The target is the dinitrogenase iron-molybdenum cofactor biosynthesis domain-containing protein from a Deltaproteobacteria bacterium.

Target sequence: MVGKMSETVVAIPEFNGIVAPRLDCASKIIIAHLQNGQIKDKQELNLNNVNPYQLIGILTEKGVQKVICYHLCRRDWYSLRANGIEVMARISGNVEEILKNLAAGKLSTSNAIPFWRKGTDGICRGKGRSRRGRRGRRWEQD

Starting minibinder sequence: MRRVLRRVLRIVRRVLRSGESPYKRYHFYENDDGNYVAYYISEEGTVYIFIFLNGRVRKYVISVKEILQ

Predicted complex (target, then binder):
């Protein structure tokens, strides 16, 4: 008989087995139930015709505690946190591997907040004041 | 769209030939208007490319072998 252990419910925006680059580009989310170091259950949530607010309600109804993602826009980050959902950001790679590592307590996460400030000095080609702005602008300014 | 995709493919080819491991991480580039490009190269040799432009996302899945030919 297994003693009742707390279950961790996580959601990951996914494409072809990997973490999608941002939640707003995903067409589906994997919702996984992790317990006793194992993946106990996984389900797919199709996001076609689901607006951001409907998504938050669905995640809350399903008991999601954490969203694992690479990047988020500011609206999604604040919406998740306002609803008590933790964000684990700057995570990439194979979703199955990530879930296994999380279940085993082996997932190392960045403390970086996937947070953008609109209209800040990091947006244009500034001299070394903004590493993010320099990285984010190069592909479009050519 | 073809211009953006061609530029991304050129960057991916350069990265693949650079001698440093480009695998299992995103290469993510975003501008001020929220448009972005991202690519991810799997260990199995699959390249995923995401182009988000003017509210519309396009996704491409291409093998490393195809890119390097």
């Amino acid at each position: 008989m297994v003693g009742k252990m707390s279950e961790t419910v996580v959601a990951i925006p996914e494409f072809n087995g990997i973490v999608a680059p941002r939640l707003d580009c995903a067409s589906k989310i994997i919702i996984a139930h992790l317990q006793n170091g194992q993946i106990k259950d996984k389900q797919e949530l199709n996001l076609n015709n689901v607006n951001p607010y409907q998504l938050i309600g669905i995640l809350t109804e399903k008991g999601v505690q954490k969203v694992i993602c690479y990047h988020l826009c500011r609206r999604d980050w604040y919406s998740l946190r306002a609803n008590g959902i933790e964000v684990m950001a700057r995570i990439s790679g194979n979703v199955e591997e990530i879930l296994k590592n999380l279940a085993a307590g082996k997932l190392s996460t960045s403390n970086a907040i996937p947070f953008w400030r609109k209209g800040t000095d990091g947006i244009c080609r500034g001299k070394g004041r903004s590493r993010r702005g320099r990285r984010g602008r190069r592909w479009e300014q050519d | 769209m073809r211009r953006v995709l061609r530029r991304v493919l050129r960057i991916v080819r350069r990265v693949l030939r650079s001698g440093e491991s480009p695998y299992k991480r995103y290469h993510f580039y975003e501008n001020d208007d929220g448009n972005y490009v991202a690519y991810y190269i799997s260990e199995e040799g699959t390249v995923y490319i995401f182009i988000f432009l003017n509210g519309r996302v396009r996704k491409y899945v291409i093998s490393v072998k195809e890119i390097l030919q």

Every structure and every effect on binding described here comes from computation, not experiment.

## Mutant 1: position 33

The binder with histidine in place of Asp33 should bind the target less avidly than the starting design. In this binder loop, aspartate has no steady partner, and histidine only grazes the target's Thr120. The pose shifts and the binder's Phe52 comes to lie against target Arg125. None of this clearly explains the loss, and aspartate stays.

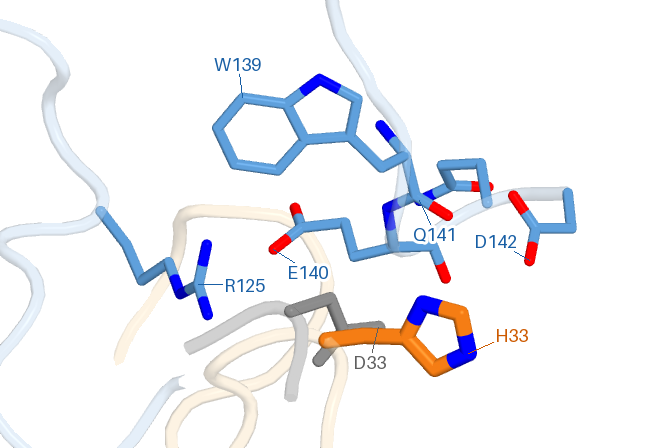
Histidine (orange) in place of binder Asp33 (gray), with the old binder laid onto the new pose and target Arg125 and Trp139 to Asp142 in blue. The close-ups each come from a single predicted structure, whose polar contacts are dashed; the description keeps to bonds found in a majority of the models.

## Mutant 2: position 61

For this binder, asparagine in place of Val61 is predicted to hinder binding. Valine, on the binder's fourth strand, packs against the target's Phe15, whereas asparagine only brushes that ring and neighboring Asn16. A polar amide is probably a poor substitute for a branched hydrocarbon against an aromatic face. A new contact between binder Val4 and target Trp139 does not make up the difference, so Val61 is kept.

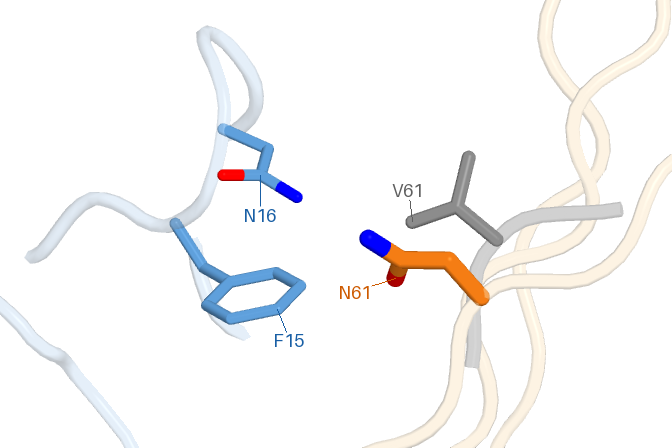
Asparagine in place of binder Val61, with target Phe15 and Asn16.

## Mutant 3: position 40

With arginine in place of Tyr40, predicted binding goes down. The tyrosine projects from the binder's second strand and rests on the target's Ile18 and Gly93. Arginine makes only glancing contact with those residues and target Ser92, and the pose shifts, adding a hydrogen bond from the backbone of binder Tyr26 to target Tyr70. A flat ring seems to cover this uncharged patch better than a flexible, charged chain does. Tyrosine remains.

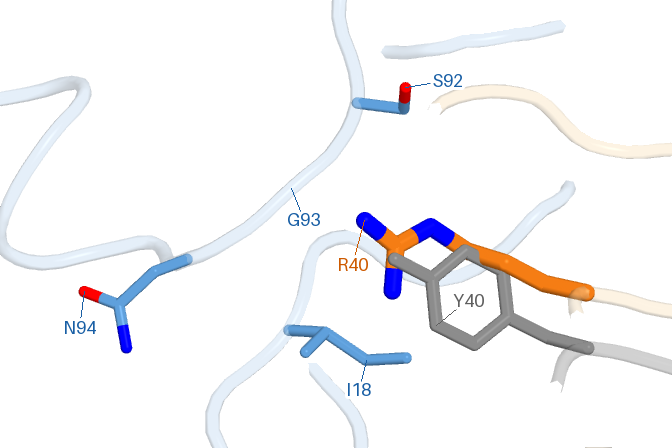
Arginine in place of binder Tyr40, with target Ile18, Ser92, Gly93 and Asn94.

## Mutant 4: position 28

Next is the binder carrying tyrosine in place of Phe28, which is predicted to outperform the best design so far. On the binder's first strand, phenylalanine packs against the target's Pro21, Tyr70 and His71. In a shifted pose, tyrosine keeps Tyr70 and His71, trades Pro21 for target Arg22, and also hydrogen-bonds to that arginine. The likely advantage is that the added hydroxyl supplies a polar interaction while the ring goes on packing. This mutation is carried forward.

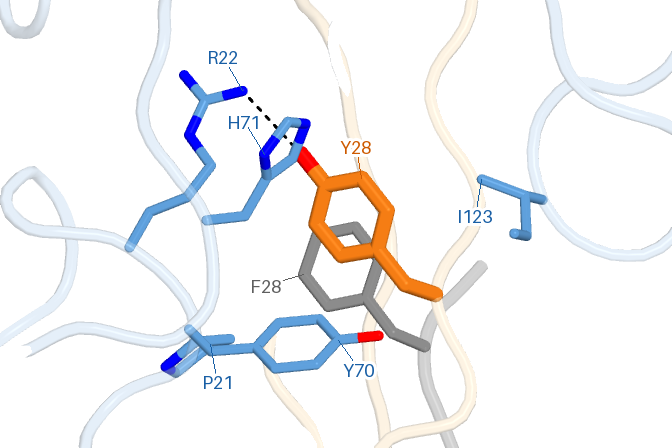
Tyrosine in place of binder Phe28, with target Pro21, Arg22, Tyr70, His71 and Ile123.

## Mutant 5: position 38

The binder with leucine in place of Ala38 should bind less avidly than the best design so far. Alanine's methyl group, on the second strand, sits against the target's Pro21. Leucine touches Pro21 and also reaches target Tyr70, but the binder now adopts a different pose. I suspect there is too little room for leucine in the original arrangement, so the extra contact comes at the expense of the overall fit. Alanine stays.

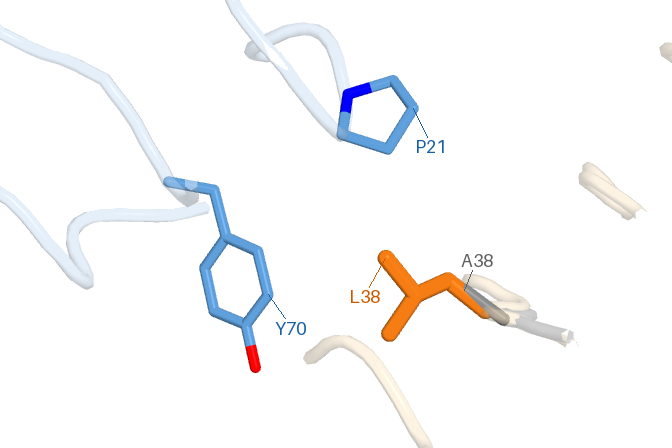
Leucine in place of binder Ala38, with the old binder laid onto the new pose, beside target Pro21 and Tyr70.

## Mutant 6: position 52

Lysine in place of Phe52 is predicted to help binding. Here the binder's third strand faces the target's Asp24, and phenylalanine merely packs against that acidic side chain. Lysine forms a salt bridge with it, and binder Tyr36 now packs on Asp24 too. The lysine also lies near the like charge of target Arg22, but pairing with the carboxylate apparently outweighs that repulsion. Lys52 joins Tyr28 in the best design so far.

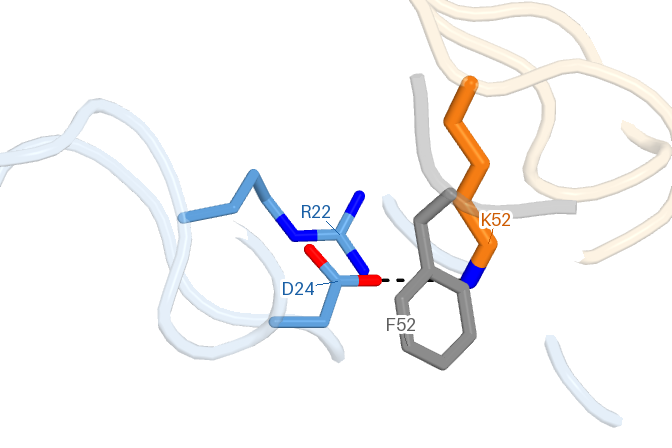
Lysine in place of binder Phe52, with target Arg22 and Asp24.

## Mutant 7: position 29

With phenylalanine in place of Tyr29, predicted binding stays about where it was. Tyrosine at this first-strand position packs on the target's Trp139, while phenylalanine packs on target Ile123. One nonpolar contact replaces another, and the hydroxyl appears to contribute little. The mutation is not adopted.

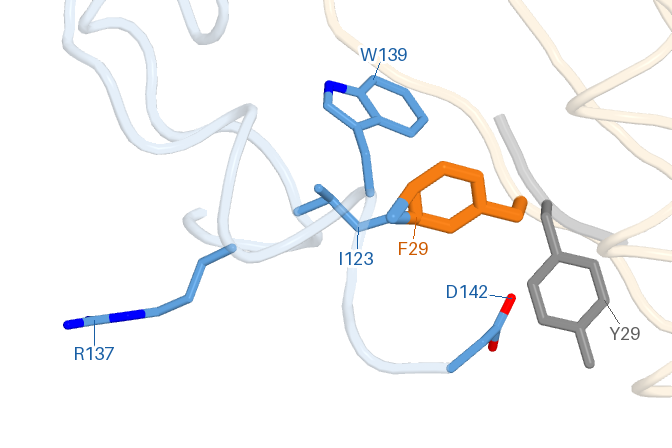
Phenylalanine in place of binder Tyr29, with target Ile123, Arg137, Trp139 and Asp142.

## Mutant 8: position 32

The binder carrying glutamine in place of Asp32 roughly matches the best design so far in predicted binding. From its loop, the aspartate makes a salt bridge with the target's Arg129. Glutamine gives that up and leans on target Arg125. Salt bridges exposed to water often yield little net energy, which may be why this one is so easily traded. Asp32 is retained.

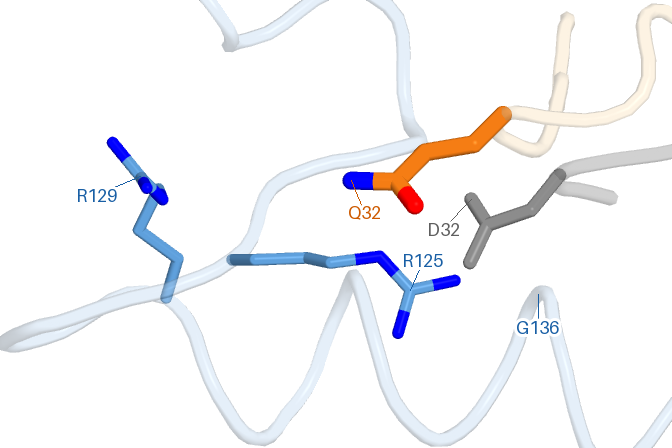
Glutamine in place of binder Asp32, with target Arg125, Arg129 and Gly136.

## Mutant 9: position 30

The binder with isoleucine in place of Glu30 should bind about as avidly as the best design so far. This first-strand glutamate forms a salt bridge with the target's Arg22, hydrogen-bonds to His71 and packs on Ile123. Isoleucine loses all of that, but in a shifted pose its backbone hydrogen-bonds to the backbone of target Glu140.

Binder Tyr28 also gains packing and a backbone hydrogen bond with target Asp142, binder Tyr29 meets target Gln141, and binder Lys52 no longer sits close to target Arg22. These changes plausibly offset the losses, so the tie need not mean that the glutamate is idle. Glu30 stays.

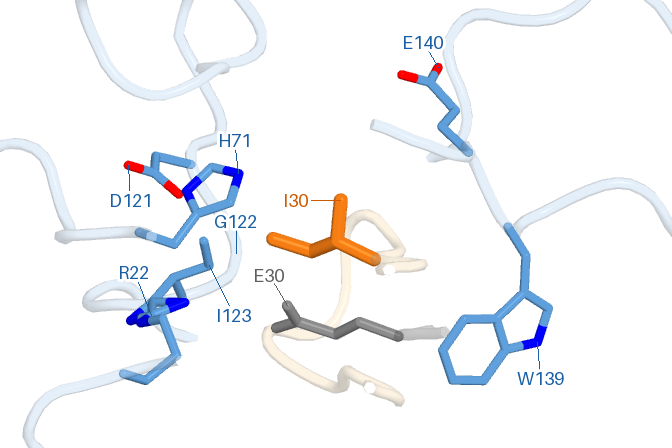
Isoleucine in place of binder Glu30, with target residues including Arg22, His71, Ile123 and Glu140.

## Mutant 10: position 50

Tyrosine in place of Phe50 is essentially binding-neutral in the prediction. Although the pose shifts, either ring packs from the third strand onto the target's Phe15, Pro21 and Cys25. The ring seems to do the work, and unlike at binder position 28, the hydroxyl picks up no hydrogen bond to the target. Phenylalanine is kept.

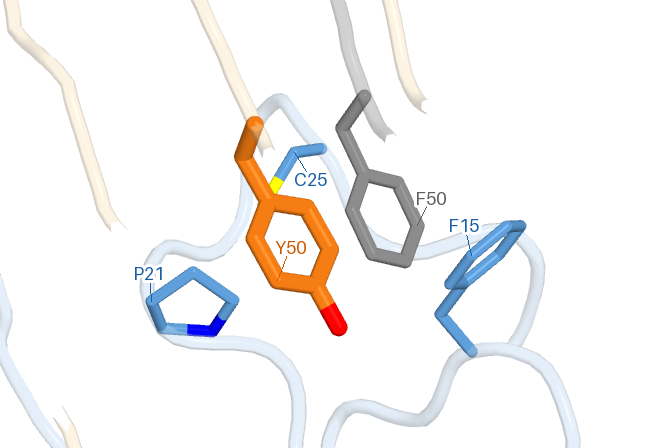
Tyrosine in place of binder Phe50, with target Phe15, Pro21 and Cys25.

## Mutant 11: position 61

With glutamate in place of Val61, predicted binding drops. Glutamate hydrogen-bonds to the target's Asn16 but abandons valine's packing on Phe15. The pose shifts, bringing binder Tyr26 against target Val19 and binder Tyr29 against target Ile123. Taken with the asparagine mutant, this suggests that nonpolar contact with Phe15 is worth more here than a polar interaction beside it. Valine again remains.

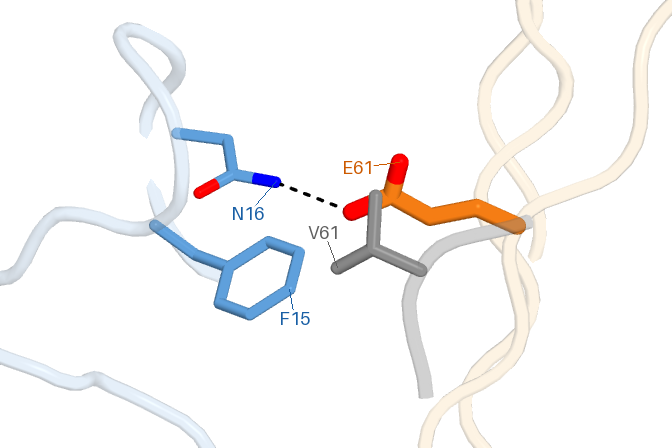
Glutamate in place of binder Val61, with target Phe15 and Asn16.

## Mutant 12: position 7

The binder carrying histidine in place of Arg7 is predicted to bind about as well as the best design so far. The arginine, on the binder's helix, only skims the target's C-terminal Glu140, Gln141 and Asp142, and histidine finds no steady contact. The pose shifts and binder Val37 leaves target Trp139, at no evident cost. These peripheral contacts seem to count for little, and the design is left unchanged.

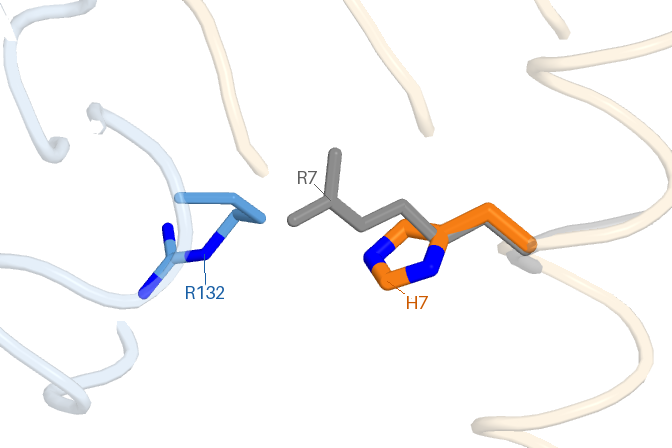
Histidine in place of binder Arg7, with the old binder laid onto the new pose, shown with target Arg132.

## Mutant 13: position 52

The binder with threonine in place of Lys52 should bind less avidly than the best design so far. Short and uncharged, threonine cannot form the salt bridge and hardly reaches the target's Asp24 and Cys25. Neither removing the charge near target Arg22 nor a new contact between binder Tyr36 and target Cys25 compensates. This supports the idea that lysine's reach and positive charge are what suit the site, and it stays.

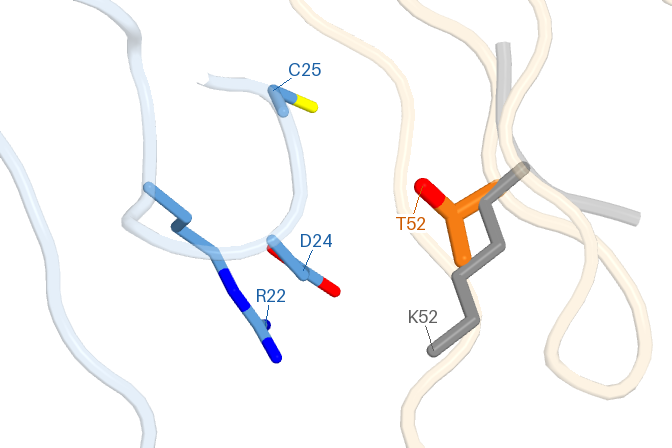
Threonine in place of binder Lys52, with target Arg22, Asp24 and Cys25.

## Mutant 14: position 7

Tyrosine in place of Arg7 makes little difference to predicted binding. The pose shifts, arginine's faint contacts with the target's C-terminus disappear, and tyrosine settles on no partner. As with histidine, the simplest reading is that this helical position contributes little to the interface. Arginine is retained.

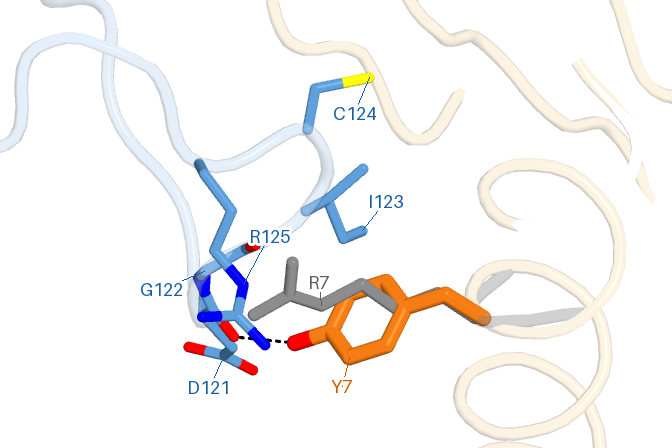
Tyrosine in place of binder Arg7, with the old binder laid onto the new pose, shown with target Asp121 to Arg125.

## Mutant 15: position 28

With glutamate in place of Tyr28, predicted binding falls steeply. Tyrosine hydrogen-bonds to the target's Arg22 and packs on Arg22, Tyr70 and His71. One might expect a carboxylate to suit the arginine, but this mutant cannot be placed on the target with confidence, so its contacts are unknown. Since phenylalanine and tyrosine both fare much better, the aromatic ring is probably what anchors this position. Tyr28 stays.

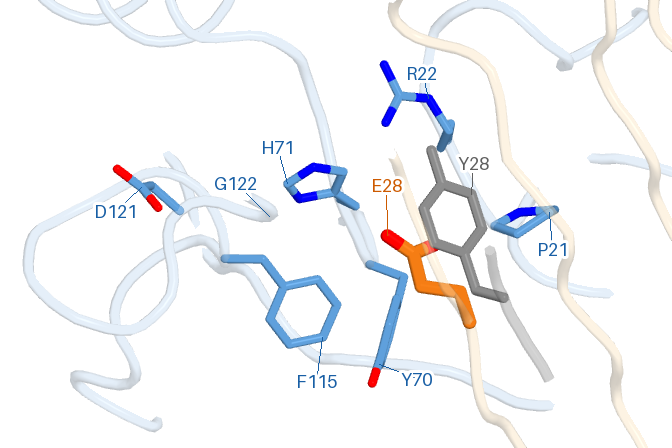
Glutamate in place of binder Tyr28, with target residues including Pro21, Arg22, Tyr70 and His71.

## Mutant 16: position 48

The binder carrying aspartate in place of Tyr48 underperforms the best design so far in predicted binding. From the third strand, tyrosine spans the target's Phe15, Asn16 and Ile18, whereas aspartate reaches only Phe15. The cost likely comes from covering less surface and from setting a charge against a nonpolar ring. Tyrosine is kept.

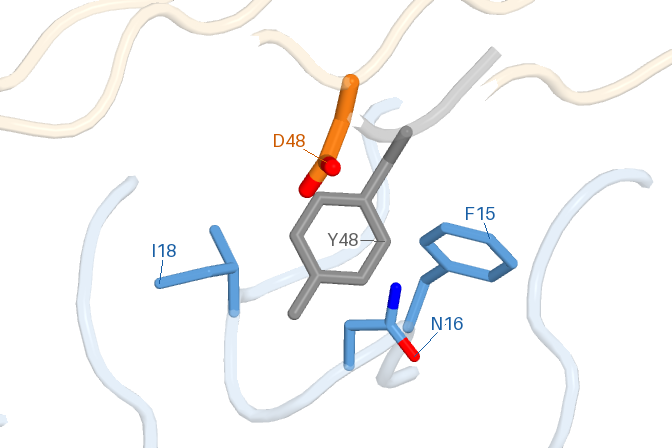
Aspartate in place of binder Tyr48, with target Phe15, Asn16 and Ile18.

## Mutant 17: position 26

The binder with methionine in place of Tyr26 should bind more avidly than the best design so far. This loop tyrosine hydrogen-bonds to the backbone of the target's Val19 and packs on Ala20, Pro21, Tyr70 and Ser92. Methionine keeps the last three contacts but loses Ala20 and the hydrogen bond.

The gains appear elsewhere: binder Tyr28 packs on target Pro21, binder Phe50 reaches target Ile18, and binder Tyr48 hydrogen-bonds to the backbone of target Asn16. A slimmer, more flexible side chain may let these neighbors seat themselves better. The mutation is carried forward.

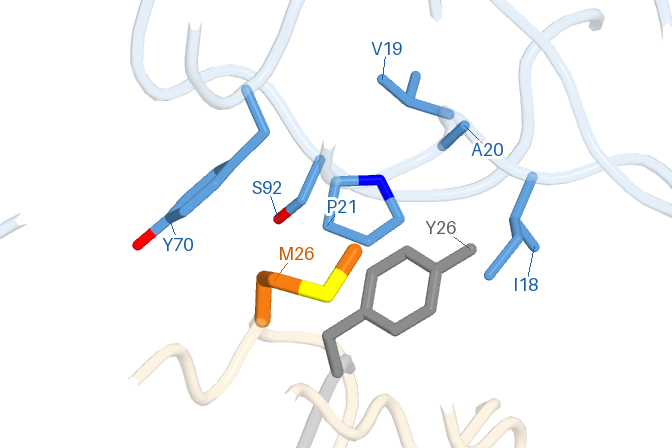
Methionine in place of binder Tyr26, with target Ile18 to Pro21, Tyr70 and Ser92.

## The final design

The best design overall has methionine in place of Tyr26, tyrosine in place of Phe28 and lysine in place of Phe52. It is predicted to bind far better than the starting design, and its interface is modelled with confidence.

Final sequence: MRRVLRRVLRIVRRVLRSGESPYKRMHYYENDDGNYVAYYISEEGTVYIFIKLNGRVRKYVISVKEILQ

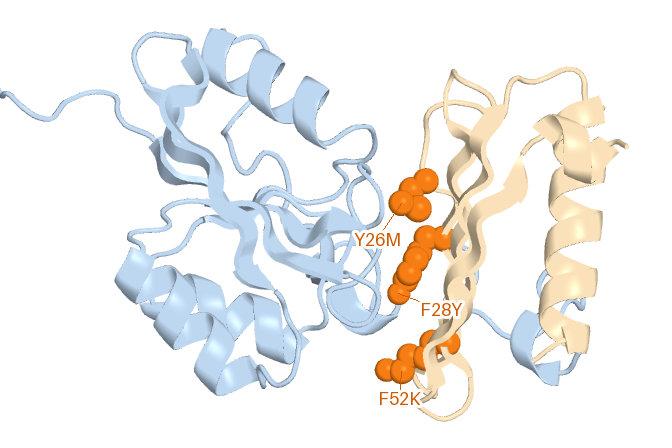
The whole final complex, with the target in pale blue, the binder in pale orange and the side chains that differ from the start as orange spheres.

## What the target wants

The predictions favor a binder whose strands lay nonpolar side chains over the target's Phe15, Ile18, Pro21 and Tyr70. On the binder, that means an aromatic ring at position 28, preferably tyrosine for its hydrogen bond to target Arg22, tyrosines at 40 and 48, and either phenylalanine or tyrosine at 50. Valine suits position 61, a small alanine suits 38, and flexible methionine does better than tyrosine at 26.

Charge is favored where it has a well-placed partner, above all binder Lys52 opposite target Asp24. The salt bridges from binder positions 30 and 32 can be traded for other contacts, and positions 7 and 29 tolerate the substitutions tried.

The predictions argue against replacing the rings at binder positions 28, 40 and 48 with charged side chains, putting a polar residue at 61, adding bulk at 38, or putting a short, neutral side chain at 52. Histidine at 33 is also disfavored, though the contacts do not say why.